The site on this Burkholderia DUF469 domain-containing protein posed a mixed chemical problem. A binder had to cover hydrophobic side chains and satisfy an exposed strand's backbone while accommodating the acidic residues around them. The starting design was a 71-residue minibinder of strands and helices.

Target sequence: MSQGHNRRQRKKLHIGEFQELAFNATAHYRNEMTDLERGELIDAFIDFVEANGLLTVASADEGIGAYVISGAPRGTTTDADRELVRGWLAARPELSDVKVSEFSDAWYPEA

Starting binder sequence: HDRIRFRSASGETYWVASGRLSPRRRERIERLARELVDRGLQAALARVARAASVPEEADEILSEAERVLAQ

The predicted pose of the binder on its target:
């Protein structure tokens, strides 16, 4: 991180106190699923995520694959958010092998 | 709420955004999301999803996605 930035620059660049954290969550289907079942599952997942102040980009073809960020203006995800998502996925009888990643930077993911 | 749903070039189905969107903003988000998915730029893609839900940040978010794609 550059140490030569003022607060306005750090906010614009999303560094320092303005760093935004994200995480991935994955799970596998226990059994084959119809297109309707997959659609209902992913809709329920996204509804839950958004109801908890989060946003996601997700796919549901072979299982749930999701990248999760905060829905709050200038917000970031927390360990509580990771556990909320883990808990929802683990509670679904149609899902198994639930994994929730460590945090990554939502703006500079290779750093 | 309208979710933006699209299929990547590899055939994978994605759900990106939820919110009330003008037709112009929906089209911009869907176009950017498709390109970001096809280039494997997951973090930038997730930020584009915020543009649907956090309107005060939307222009900054979408402009940054366009800059990422121009690289």
């Amino acid at each position: 991180m550059s140490q030569g930035h003022n607060r306005r620059q750090r906010k614009k660049l999303h560094i320092g106190e303005f760093q935004e954290l994200a995480f991935n969550a994955t799970a596998h289907y226990r059994n084959e699923m119809t297109d309707l079942e997959r659609g209902e599952l992913i809709d329920a997942f996204i509804d839950f995520v958004e109801a908890n102040g989060l946003l996601t980009v997700a796919s549901a073809d072979e299982g749930i694959g999701a990248y999760v960020i905060s829905g709050a203006p200038r917000g970031t995800t927390t360990d509580a958010d990771r556990e909320l998502v883990r808990g929802w996925l683990a509670a679904r009888p149609e899902l198994s092998d639930v994994k929730v990643s460590e945090f990554s930077d939502a703006w500079y993911p290779e750093a | 709420h309208d979710r933006i749903r699209f299929r990547s070039a590899s055939g994978e189905t994605y759900w990106v955004a939820s919110g009330r969107l003008s037709p112009r903003r929906r089209e911009r988000i869907e176009r950017l999301a498709r390109e970001l998915v096809d280039r494997g730029l997951q973090a930038a893609l997730a930020r584009v999803a915020r543009a649907a839900s956090v309107p005060e940040e939307a222009d900054e978010i979408l402009s940054e996605a366009e800059r990422v794609l121009a690289q």

Every structure and binding outcome here came from computational prediction, not measurement. Each variant was compared with its parent, the best design up to that point. Residues belong to the binder unless marked as the target's.

## Variant 1: Two methionines and an alanine

L45->M/E56->M/E57->A altered helices 2 and 3. L45 had rested against target V57 and E57 against target P73, while E56 had no steady partner. The mutations rendered the binder less sticky in prediction. M45 still met target V57, but A57 touched nothing and R47 lost its hydrogen bond to the target A106 backbone. Either loss may have mattered.

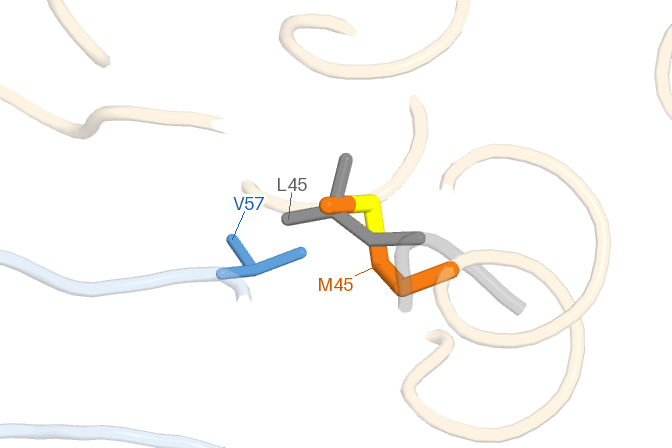
L45->M beside target V57, with the old side chain gray, the new one orange and target residues blue. Here and below, any dashes link polar atoms that lie close in one sampled model; the discussion ignores those that don't recur across predictions.

## Variant 2: Redistributing charge

E12->K/A43->D/E56->K changed three charges. E12, on strand 2, had hydrogen-bonded to target S59 near the like-charged target D61; A43, on helix 2, had nestled against target Y67, A106 and P109. The computed binding call was about unchanged, and the parent stayed. K12 touched target S59 and D61, while D43 kept only target P109. Relief of repulsion may have offset poorer packing.

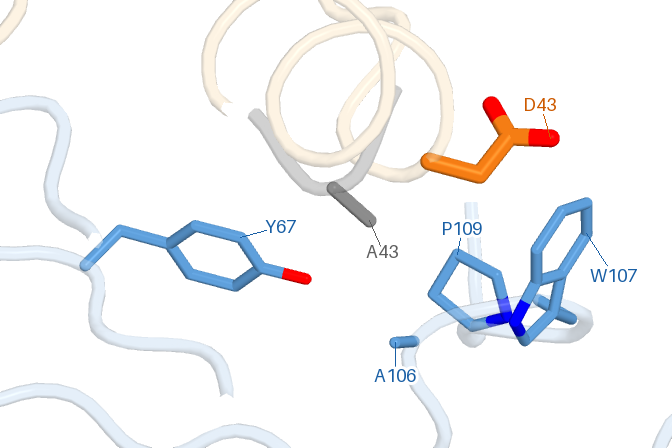
A43->D with target Y67, A106, W107 and P109.

## Variant 3: Strand 2 and helix 1

E12->N/Y14->F/R25->T replaced two neighbours of target S59 and a helix 1 arginine with no steady contact. Were the binder to take these on, the expected result would be weaker binding. The variant could not be placed reliably on the target, so contacts offered no explanation.

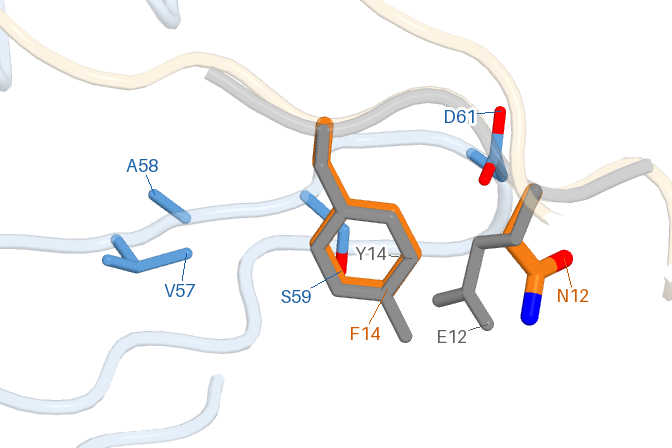
Y14->F and E12->N with target V57, A58, S59 and D61.

## Variant 4: Larger hydrophobic side chains

In V16->W/A49->F/S53->I, strand residue V16 and helix residue A49 had only grazed the target around V57, while loop residue S53 had met target L55. The set was likely a setback for predicted binding. F49 reached target V57 and I53 kept target L55, but W16 hardly engaged. The added bulk apparently found little to fill.

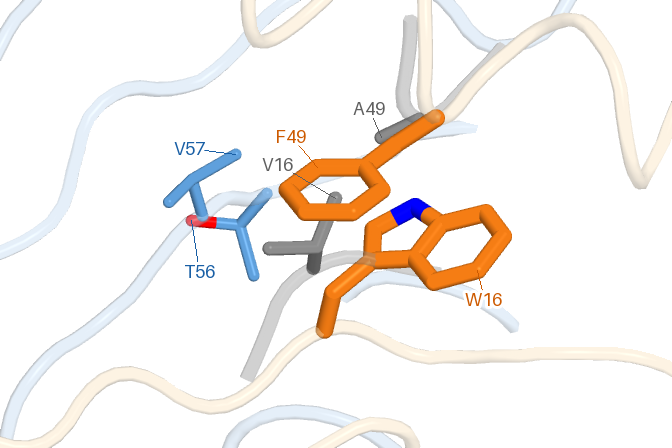
V16->W and A49->F with target T56 and V57.

## Variant 5: Along helix 2

Q42->R/A49->F paired the same phenylalanine with a mutation of Q42, which had leaned on target Y67. The pair made the modelled binder less sticky. R42 added a hydrogen bond to target N24 and F49 met target T56 and V57, while S53 left target L55. New contacts alone evidently did not ensure a better fit.

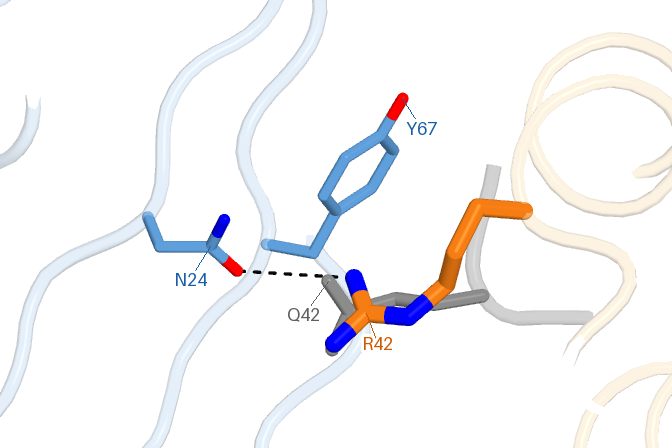
Q42->R with target N24 and Y67.

## Variant 6: Strand 2 and helix 2

E12->R/W15->Y/Q42->E revisited the neighbours of target S59 and Y67. It also replaced W15, which had covered target I42, I46, S59 and A60 and paired its backbone with target A58. The computed binding call was an improvement, and this became the parent.

R12 now lay against target D61, plausibly replacing repulsion with attraction. Y15 kept the backbone pairing and both target isoleucines, while E42 only brushed target N24 and Y67. No single mutation could be credited from this comparison.

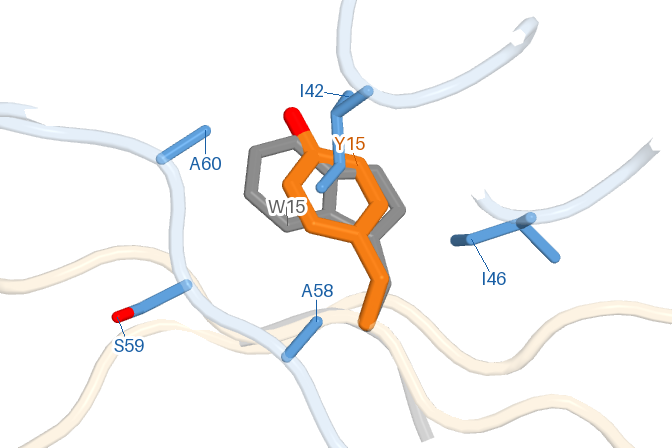
W15->Y with target I42, I46, A58, S59 and A60.

## Variant 7: Positions 11 and 45

G11->I/L45->F enlarged a strand glycine that had skimmed target D61 and the leucine on target V57. Were the binder to adopt both, a large loss of binding would be predicted. The contacts stayed much the same and did not explain this. Perhaps the rigid ring fitted poorly, or the backbone needed glycine's flexibility.

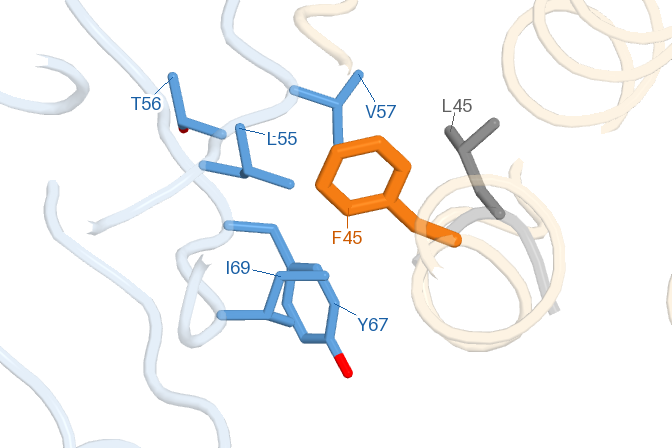
L45->F with target L55, T56, V57, Y67 and I69.

## Variant 8: Position 49 alone

A49->F isolated the mutation of the alanine lying lightly against target L55 and V57. By prediction, it was likely a setback. F49 found no steady partner, although contacts appeared elsewhere. All three variants carrying it had fared worse, suggesting that this spot on helix 2 did not suit a large ring.

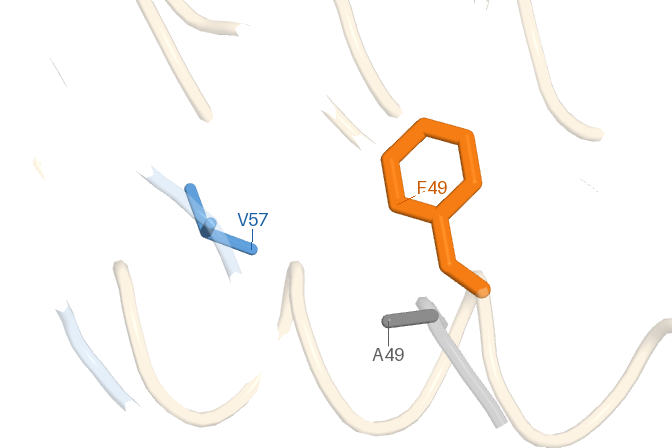
A49->F beside target V57.

## Variant 9: A loop and helix 2

V37->G/A43->S changed a loop valine with no steady contact and the alanine resting on target P109. The pair rendered the binder stickier in the model and was carried forward. S43 hydrogen-bonded to the target A106 backbone, H1 engaged target D43 and D47, and Y14 reached target V57. A small hydroxyl plausibly suited the target loop, though G37, still without contact, may have helped the binder settle.

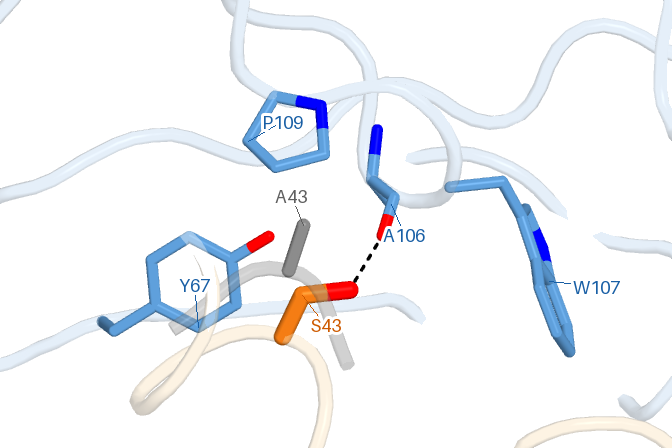
A43->S with target Y67, A106, W107 and P109.

## Variant 10: Position 12 alone

R12->E restored the original glutamate where arginine had been hydrogen-bonding to target S59. The computed binding call was much weaker than for the parent. E12 sat against target D61, bringing two negative charges together, and R47 lost a salt bridge to target E20. Repulsion was the likely cause, which suggested that arginine had contributed to variant 6.

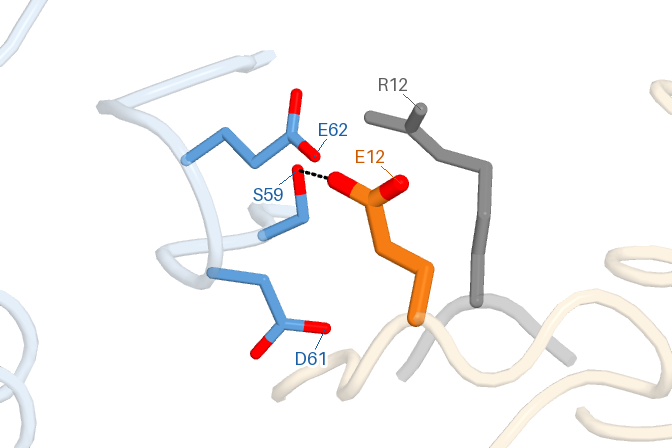
R12->E with target S59, D61 and E62.

## Variant 11: The helix 2 arginines

R47->V/R50->F replaced two arginines that had formed salt bridges with target E20. R47 had also contacted target W107 and the target A106 backbone, and R50 the target S70 backbone. Were the binder to accept both mutations, predicted binding would fall sharply. No dependable bound arrangement emerged. Hydrophobic side chains can supply neither salt bridges nor hydrogen bonds, which probably explained the loss.

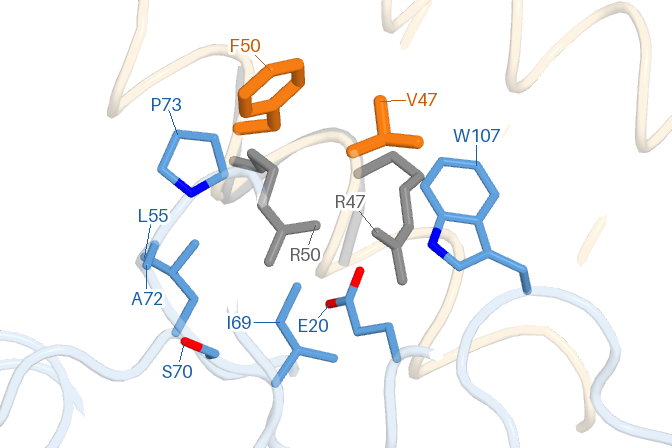
R50->F and R47->V, laid onto the parent's pose, with target E20, L55, I69, S70 and W107.

## Variant 12: Helices 2 and 3

In R39->K/R47->I/E64->T, R39 had touched target E110, R47 target E20, A106 and W107, and E64 target H14 and W107. The combination was likely a major setback for modelled binding. I47 retained only target W107, while K39 and T64 had no steady partners. The lost polar bonds were a plausible cause, but the three mutations could not be separated.

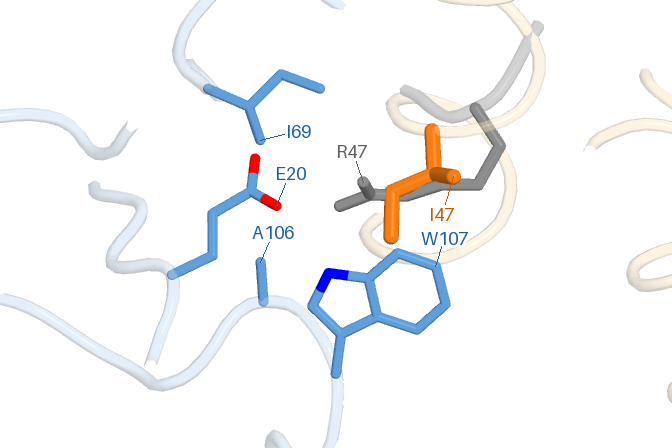
R47->I with target E20, I69, A106 and W107.

## Variant 13: Three charged positions

R12->E/E42->Q/E57->G replaced R12, bonded to target S59, E42, which had met target N24 and Y67, and the now unengaged E57. These left the binder far less sticky in prediction. E12 and Q42 kept those partners, but the salt bridge from R47 to target E20 disappeared. As in variant 10, an acid at position 12 may have been enough.

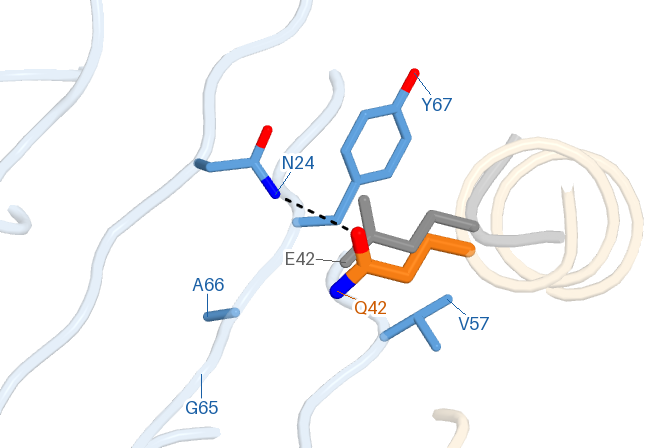
E42->Q with target N24, V57 and Y67.

## Variant 14: Aromatics on strand 2

R12->F/T13->Y changed adjacent residues: R12 had hydrogen-bonded to target S59, and the T13 backbone to target D61. The predicted binding call was greatly weakened. Both bonds vanished, the rings only skimmed the target, and the binder shifted position. This polar stretch seemed to help hold the strand in place.

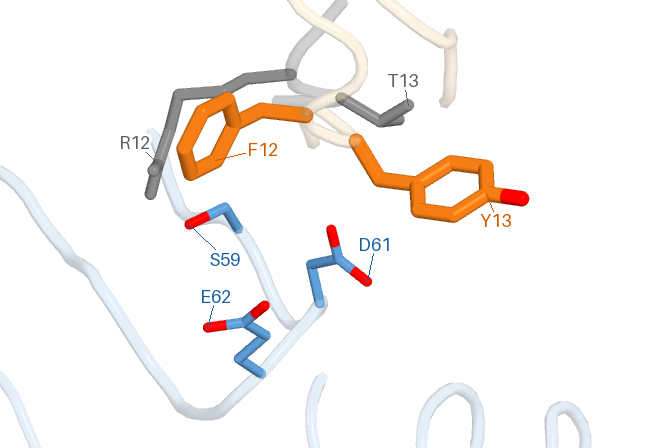
R12->F and T13->Y with target S59, D61 and E62.

## Variant 15: Proline at position 43

S43->P replaced the serine bonded to the target A106 backbone. Were the binder to take this on, the model would expect weaker binding. P43 lay against target Y67 and P109 but could donate no hydrogen bond, and the polar links from E42 to target N24 and R47 to target E20 also lapsed. The added packing apparently did not compensate.

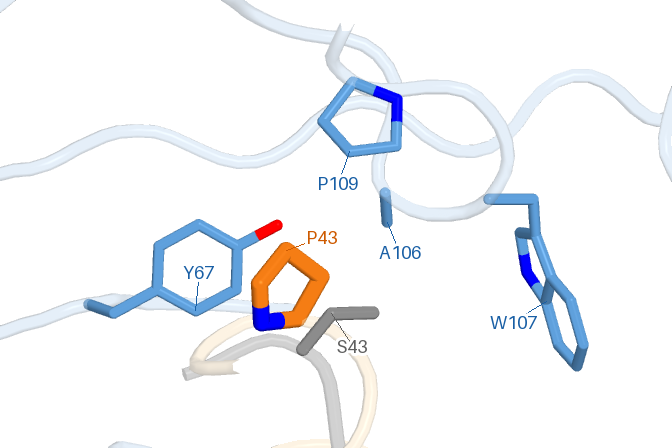
S43->P with target Y67, A106, W107 and P109.

## Variant 16: Position 14 alone

Y14->F removed the hydroxyl from a ring that had lain across target V57 and S59. It was likely an improvement in predicted binding, and became the parent. F14 kept target V57, R20 engaged target E50 and L55, and R50 regained target I69, although R47's salt bridge and some packing on target W107 were lost. A less polar ring may have suited the valine. Variant 3 had also carried this mutation, so its companions or its different parent probably accounted for that result.

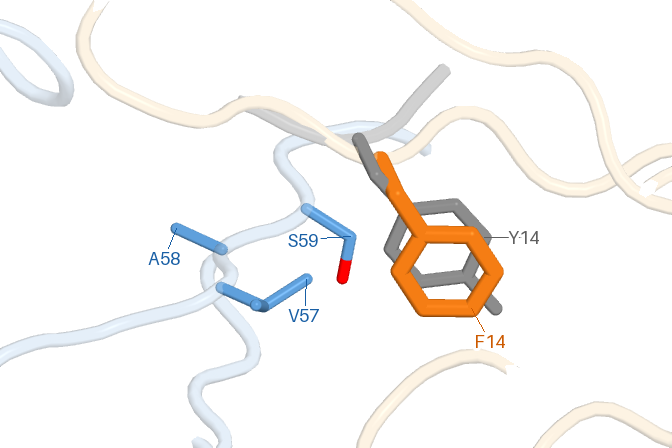
Y14->F with target V57, A58 and S59.

## Variant 17: Two glutamates

R34->E/S53->E altered a helix 1 residue and a loop residue, neither in steady contact with the target. The pair rendered the binder stickier by computation and was kept. Neither glutamate gained a partner, so contacts did not explain the gain; an effect on the binder's own fold was possible.

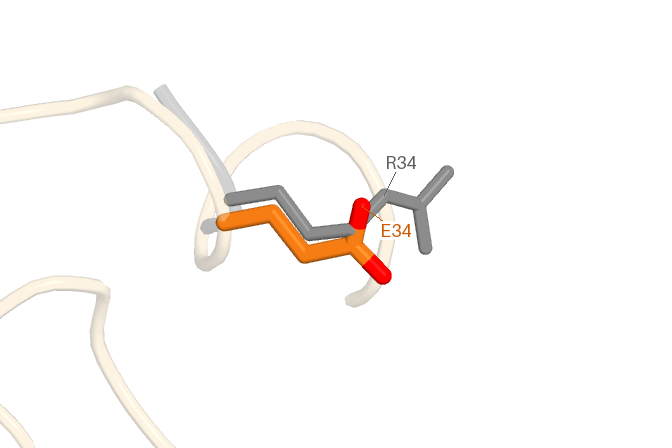
R34->E, with no target residue near enough to draw.

## Variant 18: Positions 14, 42 and 67

F14->Y/E42->Q/R67->E reverted the residues resting on target V57 and Y67 and reversed an unengaged charge on helix 3. The computed binding call was far weaker than for the parent. Y14 again reached target S59, Q42 kept target Y67, and R12 lost its hydrogen bond to target S59. Tyrosine may have disturbed that bond, but the two had coexisted earlier, so the other mutations could also have contributed.

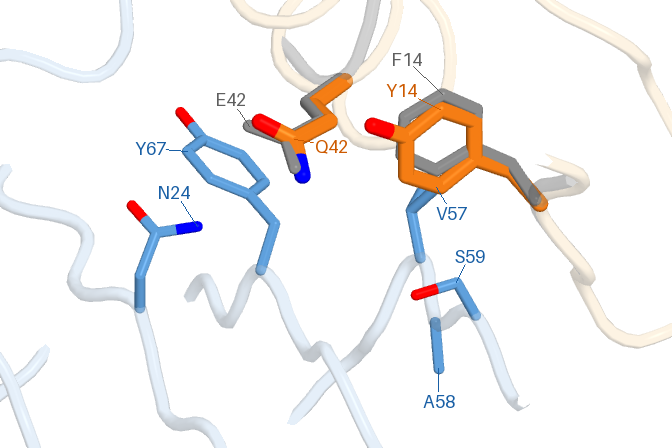
F14->Y and E42->Q with target N24, V57, S59 and Y67.

## What the predictions favored

Variant 17 was the best design, with far better predicted binding than the start. It carried E12->R/Y14->F/W15->Y/R34->E/V37->G/Q42->E/A43->S/S53->E.

Final binder sequence: HDRIRFRSASGRTFYVASGRLSPRRRERIERLAEELGDRGLESALARVARAAEVPEEADEILSEAERVLAQ

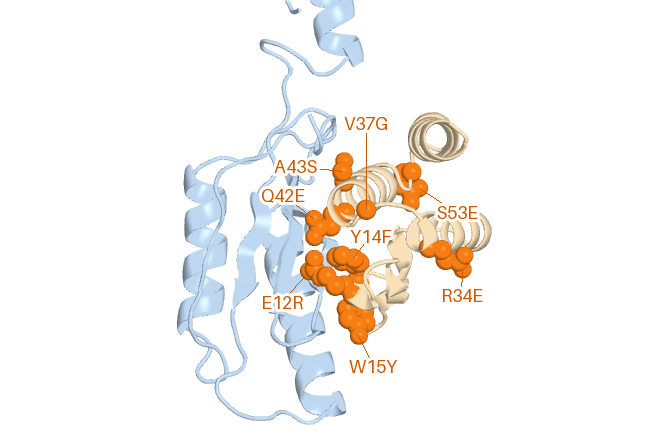
The final complex, with the target pale blue, the binder pale orange and side chains that differ from the start as orange spheres.

Strand 2 and helix 2 carried most of the modelled interface. On the strand, the predictions favored arginine at 12 near target S59 and D61, phenylalanine at 14 against target V57, and backbone hydrogen bonds from T13 and Y15, whose ring covered target I42. Alongside, R3 and R20 paired with target D43 and E50.

On the helix, they favored a small hydrogen-bond donor at 43 and modest aliphatic side chains at 45, 46 and 49 over target L55, V57, Y67 and I69. Arginines at 47 and 50 bonded to the target backbone, with R50 also bridging to target E20. Y15, E34, G37, E42 and E53 all arrived in combinations, so their individual value remained uncertain.

The predictions argued against an acid at 12, proline at 43 and phenylalanine at 49. Combined mutations also cautioned against aromatics at 12 and 13, extra bulk at 11 and 45, and hydrophobic replacements for R47 and R50.